# Editing a nanobody against a fatty acid-binding protein

The target is the liver-like fatty acid-binding protein of *Liolophura japonica*: MDKFVGKWEQTATENMENYLKATDVPESDIKKALELLGSGLHETIEISGNDVTITESGNTSSNQQVKKGTLGQEVDFTYHSGQTCKLLFSLEGGDLVETTKGKHTTRVVRKVDGNTMTHLLTAGNVTATRTFKKP

The starting binder is a nanobody (VHH): QVQLQESGGGLVQAGGSLRLSCAASGTFSSYFVTGWYRQAPGKQREWVAGITGDGTTYYADFVKGRFTISRDNAKNTVFLQMNSLKPEDTAVYYCNRSLEGFPSVRLPWGKGTQVTVSS

Here is the predicted structure of the unmutated complex.
């Protein structure tokens, strides 16, 4: 679990356009959504025992979102926007898996190899990748 | 660039009403969640109300029953109707939009609109 801990900065994305389409983002909004996803993003992961805290930071310091859970325990979660979902963190083959069940069901698999972390995002049959590095 | 502009603030007596407007350039998306936030001096910015792309509304507990969020898609505008205002509602009010599914990814904050509620 220690391999996930730290501050991670997004450096690349792959196939995010198709992922957004699979999550029903309208064609007219795809360009703006990709622009927003490509700027200034980072996350900080803290782990204490089975407790996971992920702080996702956006394009300004005031755009943080904190996700908190205990491995294997589904919790009610409220985004900073007021939206609600069920949030579950789990370990699968040494990878940190985040499952959210709300309007859509989404799955994010975090894989670490050295100083590189990859998010694999899945919606239906579409998989997208966000790549992060330690500064 | 897409920008959000807040308006409709002002000075009002306790028990009064104000209607705030959040205008955006460009098209509203069902996947951009629009929220109203407020910040009093020396306090953190706090969420007040939100409306999702499909029209579902959410409210913070402290404003439930007094405030109503609504949307006019033809005008690209989200409104916050504030009734039964209290001095505690005094703050700068901001609107903001985030991408559904990535709530930390949002448009830059605007200047806000001042609401002052006198006793």
């Amino acid at each position: 679990m220690d391999k996930f801990v730290g501050k991670w900065e997004q450096t690349a994305t792959e196939n995010m356009e198709n992922y957004l389409k699979a999550t029903d983002v309208p064609e007219s909004d795809i360009k703006k959504a990709l622009e927003l996803l490509g700027s200034g993003l980072h996350e900080t992961i803290e782990i204490s025992g089975n407790d996971v805290t992920i702080t996702e930071s956006g394009n300004t310091s005031s755009n943080q979102q904190v996700k908190k859970g205990t491995l294997g325990q589904e919790v009610d979660f409220t985004y900073h926007s007021g939206q609600t979902c069920k949030l579950l963190f789990s370990l699968e083959g040494g990878d940190l898996v985040e499952t959210t069940k709300g309007k859509h069901t989404t799955r994010v698999v975090r894989k670490v190899d050295g100083n590189t972390m990859t998010h694999l995002l899945t919606a239906g049959n579409v998989t997208a990748t966000r790549t992060f590095k330690k500064p | 660039q897409v920008q959000l502009q807040e308006s409709g603030g002002g000075l009002v007596q306790a028990g009064g009403s104000l209607r705030l407007s959040c205008a955006a350039s460009g098209t509203f998306s069902s996947y951009f969640v629009t929220g109203w936030y407020r910040q009093a001096p020396g306090k953190q910015r706090e969420w007040v109300a939100g409306i999702t792309g499909d029209g579902t509304t959410y409210y913070a507990d402290f404003v439930k029953g007094r405030f109503t969020i609504s949307r006019d898609n033809a005008k690209n505008t989200v409104f916050l109707q504030m009734n039964s205002l209290k001095p505690e509602d005094t703050a700068v009010y901001y609107c903001n939009r985030s991408l559904e599914g990535f709530p930390s990814v949002r448009l830059p904050w605007g200047k806000g609109t001042q609401v002052t509620v006198s006793s």

The site has a largely hydrophobic helical side, including target Met16, Ala33, Leu36 and Leu37, and a more polar side around Asn63 and the stretch from Tyr79 to Gln83. The binder's CDR1 and CDR3 loops reach both sides, while CDR2 and part of the framework face the polar one. Residues are numbered sequentially along each chain, not by an antibody scheme.

All structures and binding changes here are computed, and none has been checked by experiment. Each mutant is compared with the template, the best design up to that point.

## The helical side and the His80 loop

The first mutant is Y31I/R106G. In the starting binder, Tyr31 of CDR1 rests on target Pro26, while Arg106 of CDR3 lies against target Asn63 and makes a backbone hydrogen bond to Asn59. The mutant ranks higher and becomes the template.

The binder shifts, settling Ile31 against target Val25, Asp29 and Ala33 and leaving Gly106 with only faint contacts. Framework residues Tyr37 and Trp47 gain hydrogen bonds to target His80. A compact aliphatic side chain plausibly suits the patch beside the helix, though removing the bulky arginine may also permit the new pose.

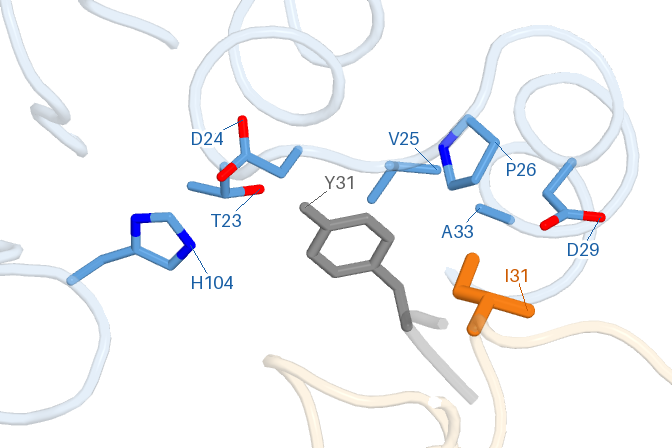
The Y31I edit near target Val25, Pro26, Asp29 and Ala33, with the old side chain in gray, the new one in orange and target residues in blue. In every panel, a dashed line is a polar contact in that particular model; only those that persist from model to model count as bonds in the text.

In T52S/S98Q, both outgoing residues are peripheral: binder Thr52 grazes target Ser81 and Gln83, and binder Ser98 grazes target Asn63. The pair is predicted to stabilize the complex and is carried forward.

Binder Gln98 now reaches target His80, while Ser52 remains marginal. Binder Glu100 gains a hydrogen bond to target Gln83, though Trp47 loses its bond to the target's His80 backbone. The longer side chain at 98 may fill space that serine leaves empty.

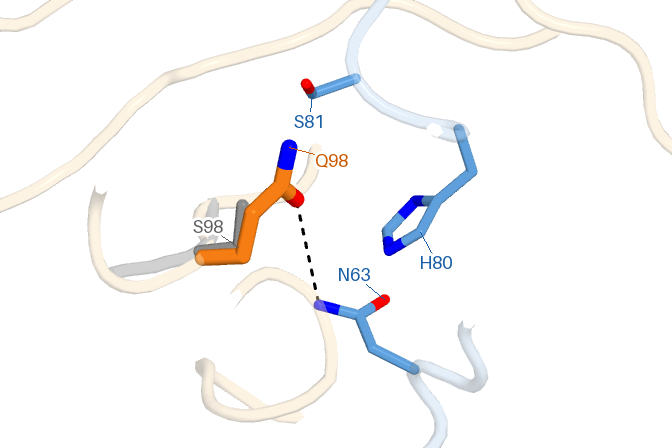
The S98Q edit with target Asn63, His80 and Ser81.

I31Y/G106R restores two starting residues. The template's Ile31 sits against target Asp29, Lys32 and Ala33, and its Gly106 skims Thr60 and Asn63. This mutant ranks far lower.

The pose moves, placing Tyr31 against target Thr23, Val25 and His104, and binder Tyr37 and Gln98 lose interactions with target His80. The larger residues seem to prevent the binder from seating well on both sides at once.

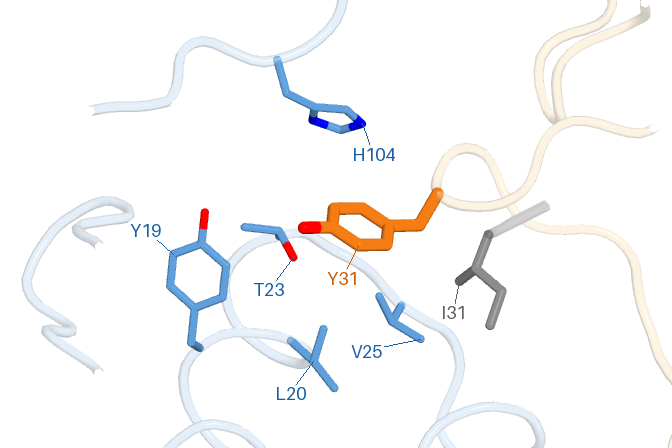
The I31Y edit near target Thr23, Val25 and His104, with the old binder laid onto the new pose.

## CDR3 and its surroundings

F102P/S104G alters the middle of CDR3, where Phe102 nestles among target Met16, Tyr19, Leu37 and Leu121, and Ser104 meets target Glu56 and Ser57. The ranking is essentially unchanged, so the template stays.

In a shifted pose, Pro102 makes a backbone hydrogen bond to target Tyr19 and contacts target Thr106 and Val108. Gly104 makes little contact, and binder Ile31 leaves the helix. Gains around target His80 and Ser81 may offset these losses.

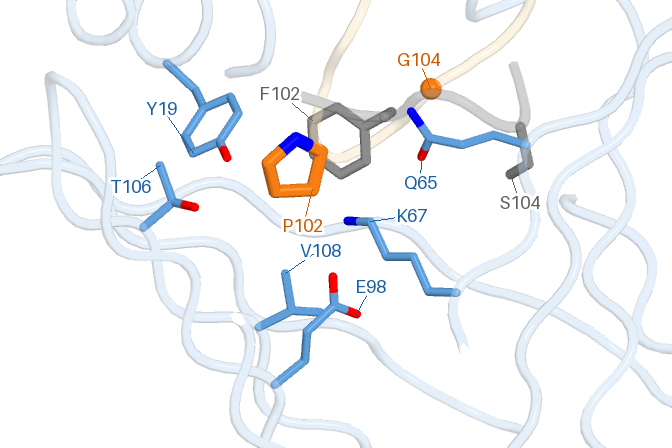
F102P/S104G near target Tyr19, Gln65, Thr106 and Val108, with the old binder overlaid on the new pose.

N96H/P108H edits the flanks of the same loop. Binder Asn96 hydrogen-bonds to target Asn63, and binder Pro108 lightly brushes target Thr60 and Ser62. The prediction is a strongly destabilized complex.

His96 only just reaches target His80 and Ser81, and His108 finds no lasting partner. Binder Gln98, Pro103 and Trp109 also lose contacts, suggesting that the original residues help hold CDR3 in shape.

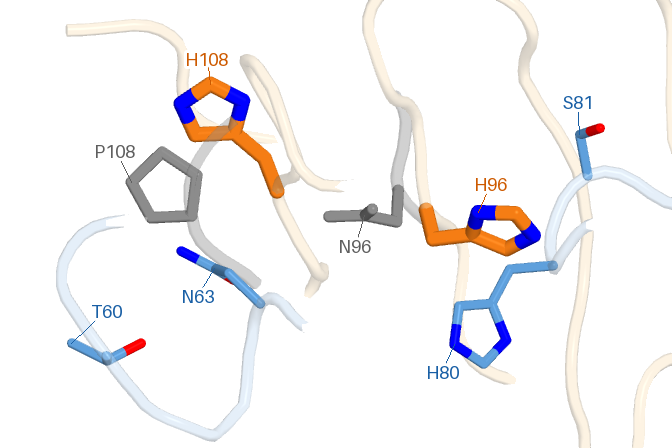
N96H/P108H with target Thr60, Asn63, His80 and Ser81.

Next comes P103R/S104A. Binder Pro103 lies against target Gln65 and Tyr79, with a backbone hydrogen bond to His80, and binder Ser104 contacts target Glu56 and Ser57. The mutant ranks lower.

Arg103 keeps the Tyr79 contact and hydrogen-bonds to target Ser81 and Gln83, while Ala104 stays on Glu56. However, binder Glu100 loses its bond to Gln83 and its salt bridge with target Lys103. Arginine may be displacing existing interactions as it makes its own.

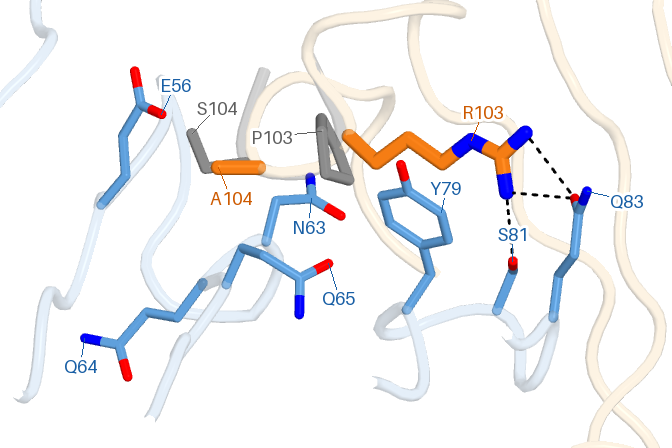
P103R/S104A among target Glu56, Gln65, Tyr79, Ser81 and Gln83.

S29R/R97Q replaces binder Ser29, which hydrogen-bonds to target Asp29, and binder Arg97, which scarcely reaches target Asn63. Predicted stability stays about level, and neither edit is kept.

Arg29 merely skims target Ser28 and Asp29, and Gln97 has no consistent contact. Placing a positive charge near an aspartate does not guarantee a salt bridge.

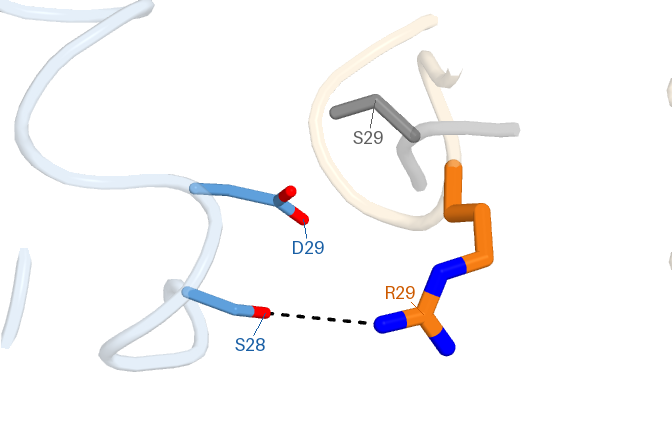
The S29R edit beside target Ser28 and Asp29.

L99I/F102Y changes two hydrophobic binder residues. Leu99 rests on target Ala33 and Leu37, and Phe102 occupies the target pocket lined by Met16, Tyr19, Leu37 and Leu121. The pair ranks far below the template.

The pose shifts, with Ile99 moving to target Leu36 and Tyr102 to target Tyr19 and Leu20. Both edits look conservative, but isoleucine branches closer to the backbone, and tyrosine adds a hydroxyl that may be costly to bury.

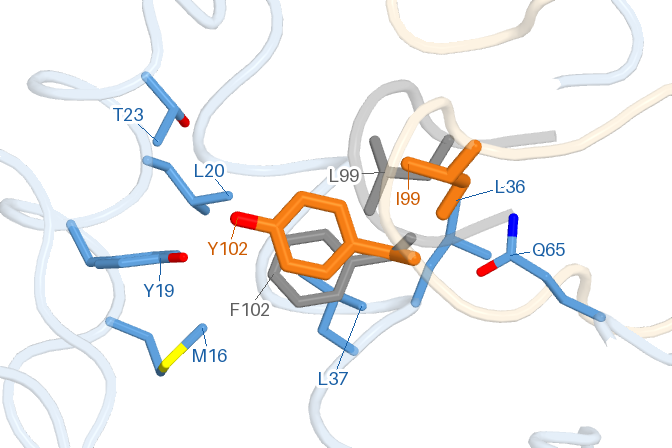
L99I/F102Y with target Met16, Tyr19, Leu20, Leu36 and Leu37.

Y58D/L99V again replaces the leucine on target Ala33 and Leu37, along with CDR2's Tyr58, which covers target Gly82 and Gln83. These edits are predicted to destabilize the complex greatly.

Asp58 makes only glancing contact, and Val99, like isoleucine, ends up on target Leu36. The repetition suggests that beta-branched residues fit leucine's spot poorly, although losing the ring at 58 could matter as much.

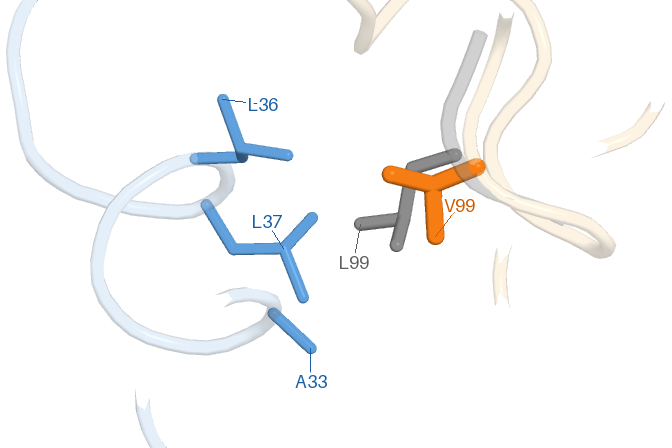
The L99V edit against target Ala33, Leu36 and Leu37.

F102W/G106T enlarges both the binder's pocket residue Phe102 and its Gly106, which lies loosely by target Thr60 and Asn63. The result ranks lower.

Trp102 remains in the pocket, touching target Met16, Leu37, Leu121 and Arg130, while Thr106 hardly engages Asn63. Binder Ile31, Gln98 and Trp109 each lose contact with a partner, so the added bulk may be accommodated at their expense.

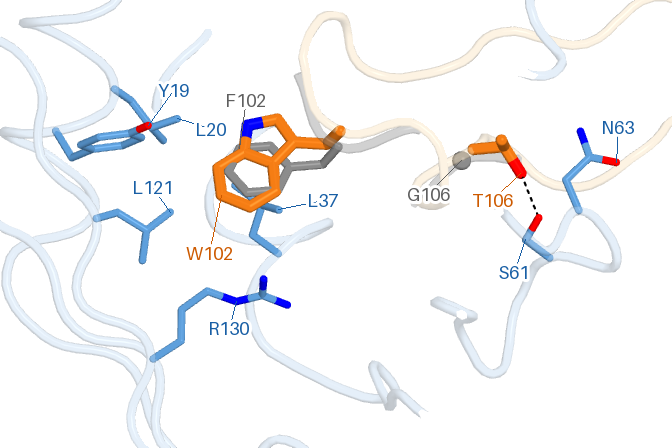
F102W/G106T with target Leu37, Asn63, Leu121 and Arg130.

## The polar stretch from Tyr79 to Gln83

Q98L/E100S replaces binder Gln98, which leans on target His80, and binder Glu100, which hydrogen-bonds to target Gln83 and pairs with Lys103. It ranks about even with the template and is not adopted.

Leu98 contacts target Ser81, and Ser100 only grazes Gln83. The salt bridge appears dispensable, or else new contacts from binder Val33 and Tyr37 compensate for it.

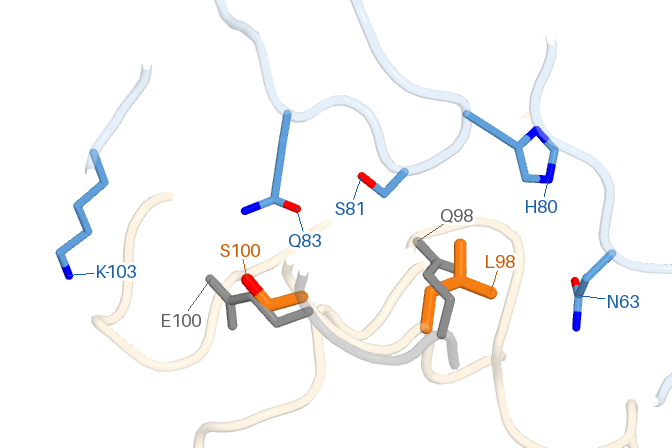
Q98L/E100S near target His80, Ser81, Gln83 and Lys103.

S52Y/Y58T moves a tyrosine within CDR2, where Ser52 is in slight contact with target Gln83 and Tyr58 lies across Gly82 and Gln83. The swap is predicted to destabilize the complex.

Tyr52 does reach Gln83, but Thr58 holds no persistent contact, and several CDR3 interactions disappear. A ring at 52 apparently cannot stand in for one at 58, where the target's glycine offers exposed backbone for a flat side chain to cover.

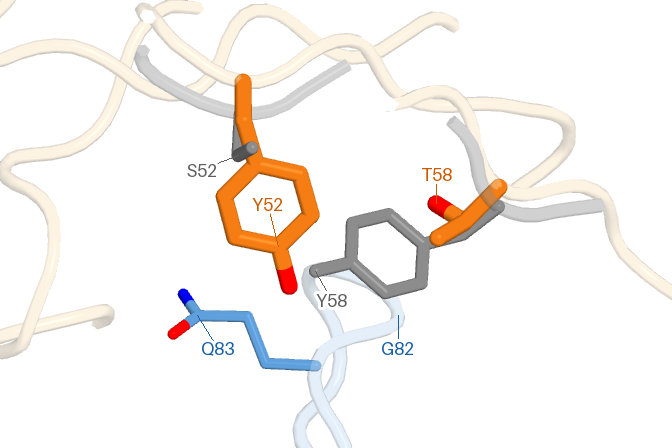
S52Y/Y58T beside target Gly82 and Gln83.

V33E/Q98R introduces charges at binder Val33, which touches target Gln83, and binder Gln98, which touches target His80. The mutant ranks higher and takes over as the template.

Glu33 fits against target Tyr79, His80 and Ser81, hydrogen-bonding to the backbone of the latter two and to the serine side chain. Arg98 bonds to both target Asn63 and His80. A few older hydrogen bonds are lost. A carboxylate is well suited to a loop presenting backbone NH groups and a hydroxyl, and arginine may balance its charge, but the two contributions cannot be separated.

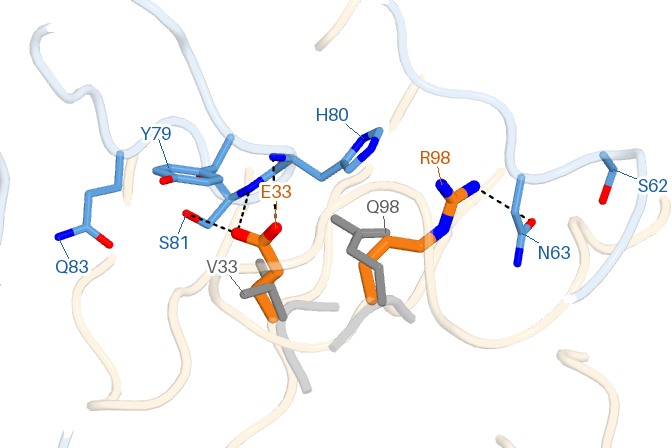
V33E/Q98R with target Asn63, Tyr79, His80 and Ser81.

## CDR1 and the hydrophobic pocket

In the new template, Ile31 contacts target Val25, Asp29 and Ala33, and Pro108 rests on target Thr60. Editing them to give I31R/P108V is predicted to destabilize the complex sharply.

Arg31 lies on target Pro26 without pairing with Asp29, and the binder's Val108 only brushes target Asn63. Binder Leu99 also loses target Leu37. Poorer hydrophobic fit and the loss of proline's rigidity are both plausible causes.

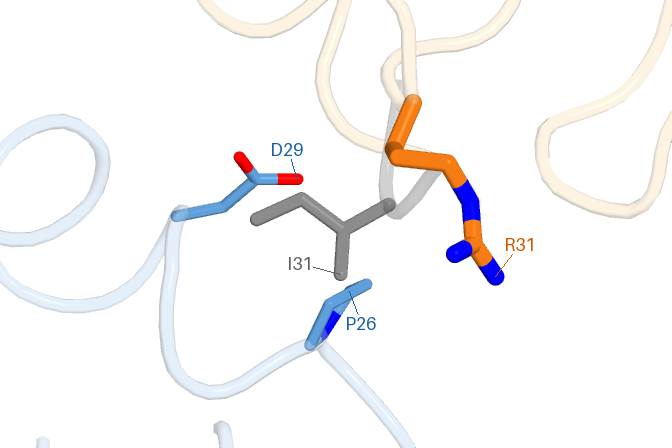
The I31R edit near target Pro26 and Asp29, with the old binder superimposed on the new pose.

G35D/F102Y changes binder Gly35, just within reach of target His80, and binder Phe102, now against target Leu37 and Leu121. It ranks much lower.

No reliable binding geometry emerges, so contacts cannot explain the result. Tyrosine at 102 has now appeared in two large drops, each time alongside another edit.

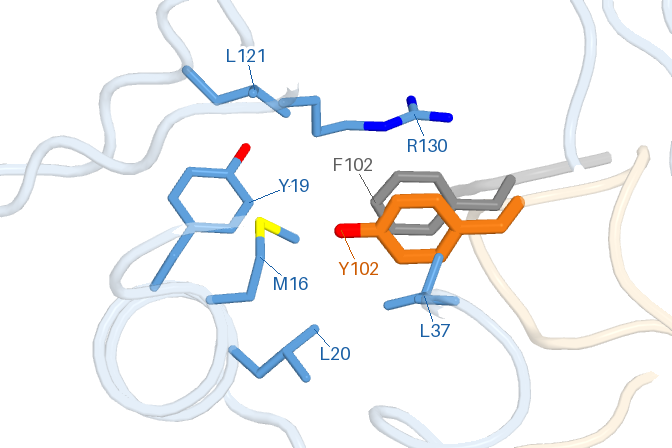
The F102Y edit with target Met16, Tyr19, Leu37 and Leu121.

Y58K/F102L replaces two binder rings: Tyr58, spanning target Ser81 to Gln83, and Phe102, on target Leu37 and Leu121. The mutant falls far below the template in rank.

Lys58 retains only target Gly82. Leu102 loses both target leucines and makes faint contacts with target residues including Tyr19, Thr106 and Val108. Neither replacement seems to supply the broad surface of an aromatic ring.

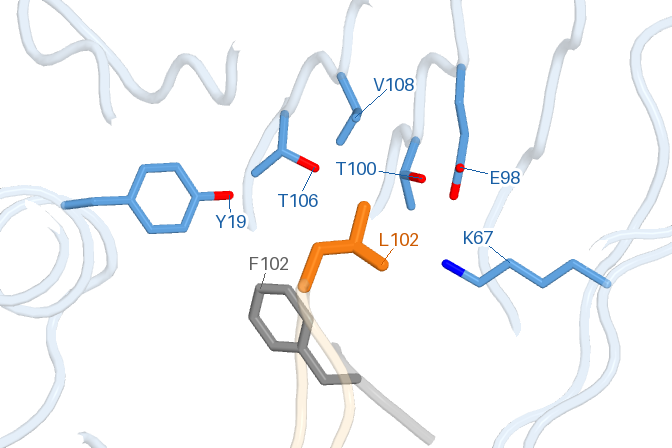
The F102L edit near target Tyr19, Thr106 and Val108, with the old binder laid onto the new pose.

I31V/T34I edits CDR1, where Ile31 meets target Val25, Asp29 and Ala33, and Thr34 lightly touches target His80 and Ser81. A large destabilization is predicted.

The pose is too uncertain to read contacts from. Valine may underfill the helical patch, or isoleucine at 34 may disturb the loop next to binder Glu33, but both ideas are conjecture.

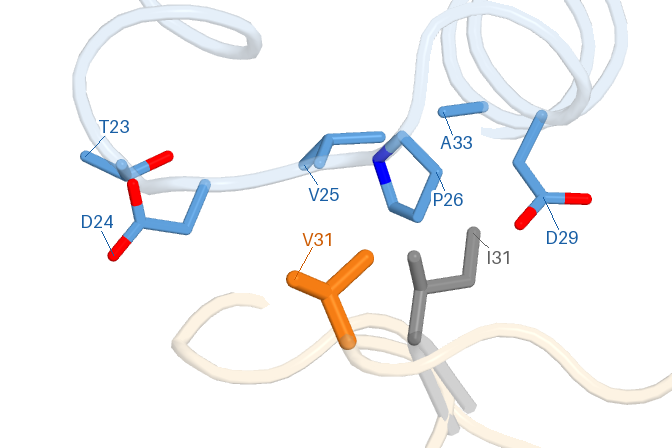
The I31V edit with target Val25, Pro26, Asp29 and Ala33.

## The whole interface

The best design is Y31I/V33E/T52S/S98R/R106G, which ranks far higher than the start and has a confidently predicted interface: QVQLQESGGGLVQAGGSLRLSCAASGTFSSIFETGWYRQAPGKQREWVAGISGDGTTYYADFVKGRFTISRDNAKNTVFLQMNSLKPEDTAVYYCNRRLEGFPSVGLPWGKGTQVTVSS

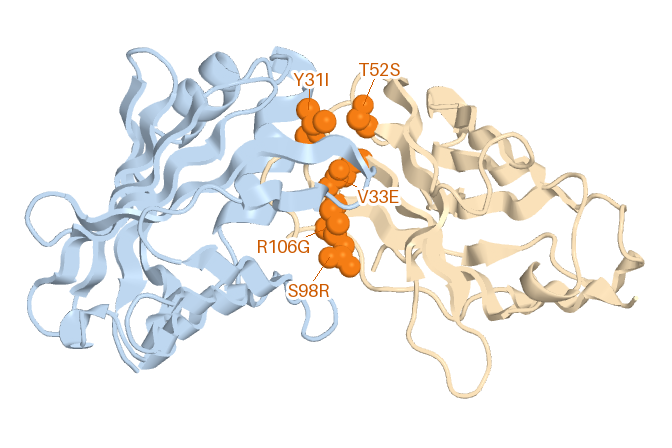
The final complex, with the target in pale blue, the binder in pale orange and side chains that differ from the start as orange spheres.

Because the edits came in pairs, preferences at single positions are inferences. On the hydrophobic side, the predictions favor closely fitted nonpolar binder residues: Ile31 against target Val25 and Ala33, Leu99 against target Ala33 and Leu37, and Phe102 against target Leu37 and Leu121. Mutants with Tyr, Arg or Val at 31, beta-branched residues at 99, or Tyr, Trp or Leu at 102 all rank lower. Proline at 102 breaks even, alongside Gly104 and in a different pose.

On the polar side, the predictions favor hydrogen-bonding partners for target His80, Ser81 and Asn63: a carboxylate at binder position 33 and a long donor such as arginine at 98, supported by the binder's Tyr37, Trp47 and Asn96. They also favor an aromatic ring at binder position 58, glycine at 106 and prolines at 103 and 108. What they disfavor is losing that ring, or adding bulk to CDR3 that displaces the contacts its neighbors already make.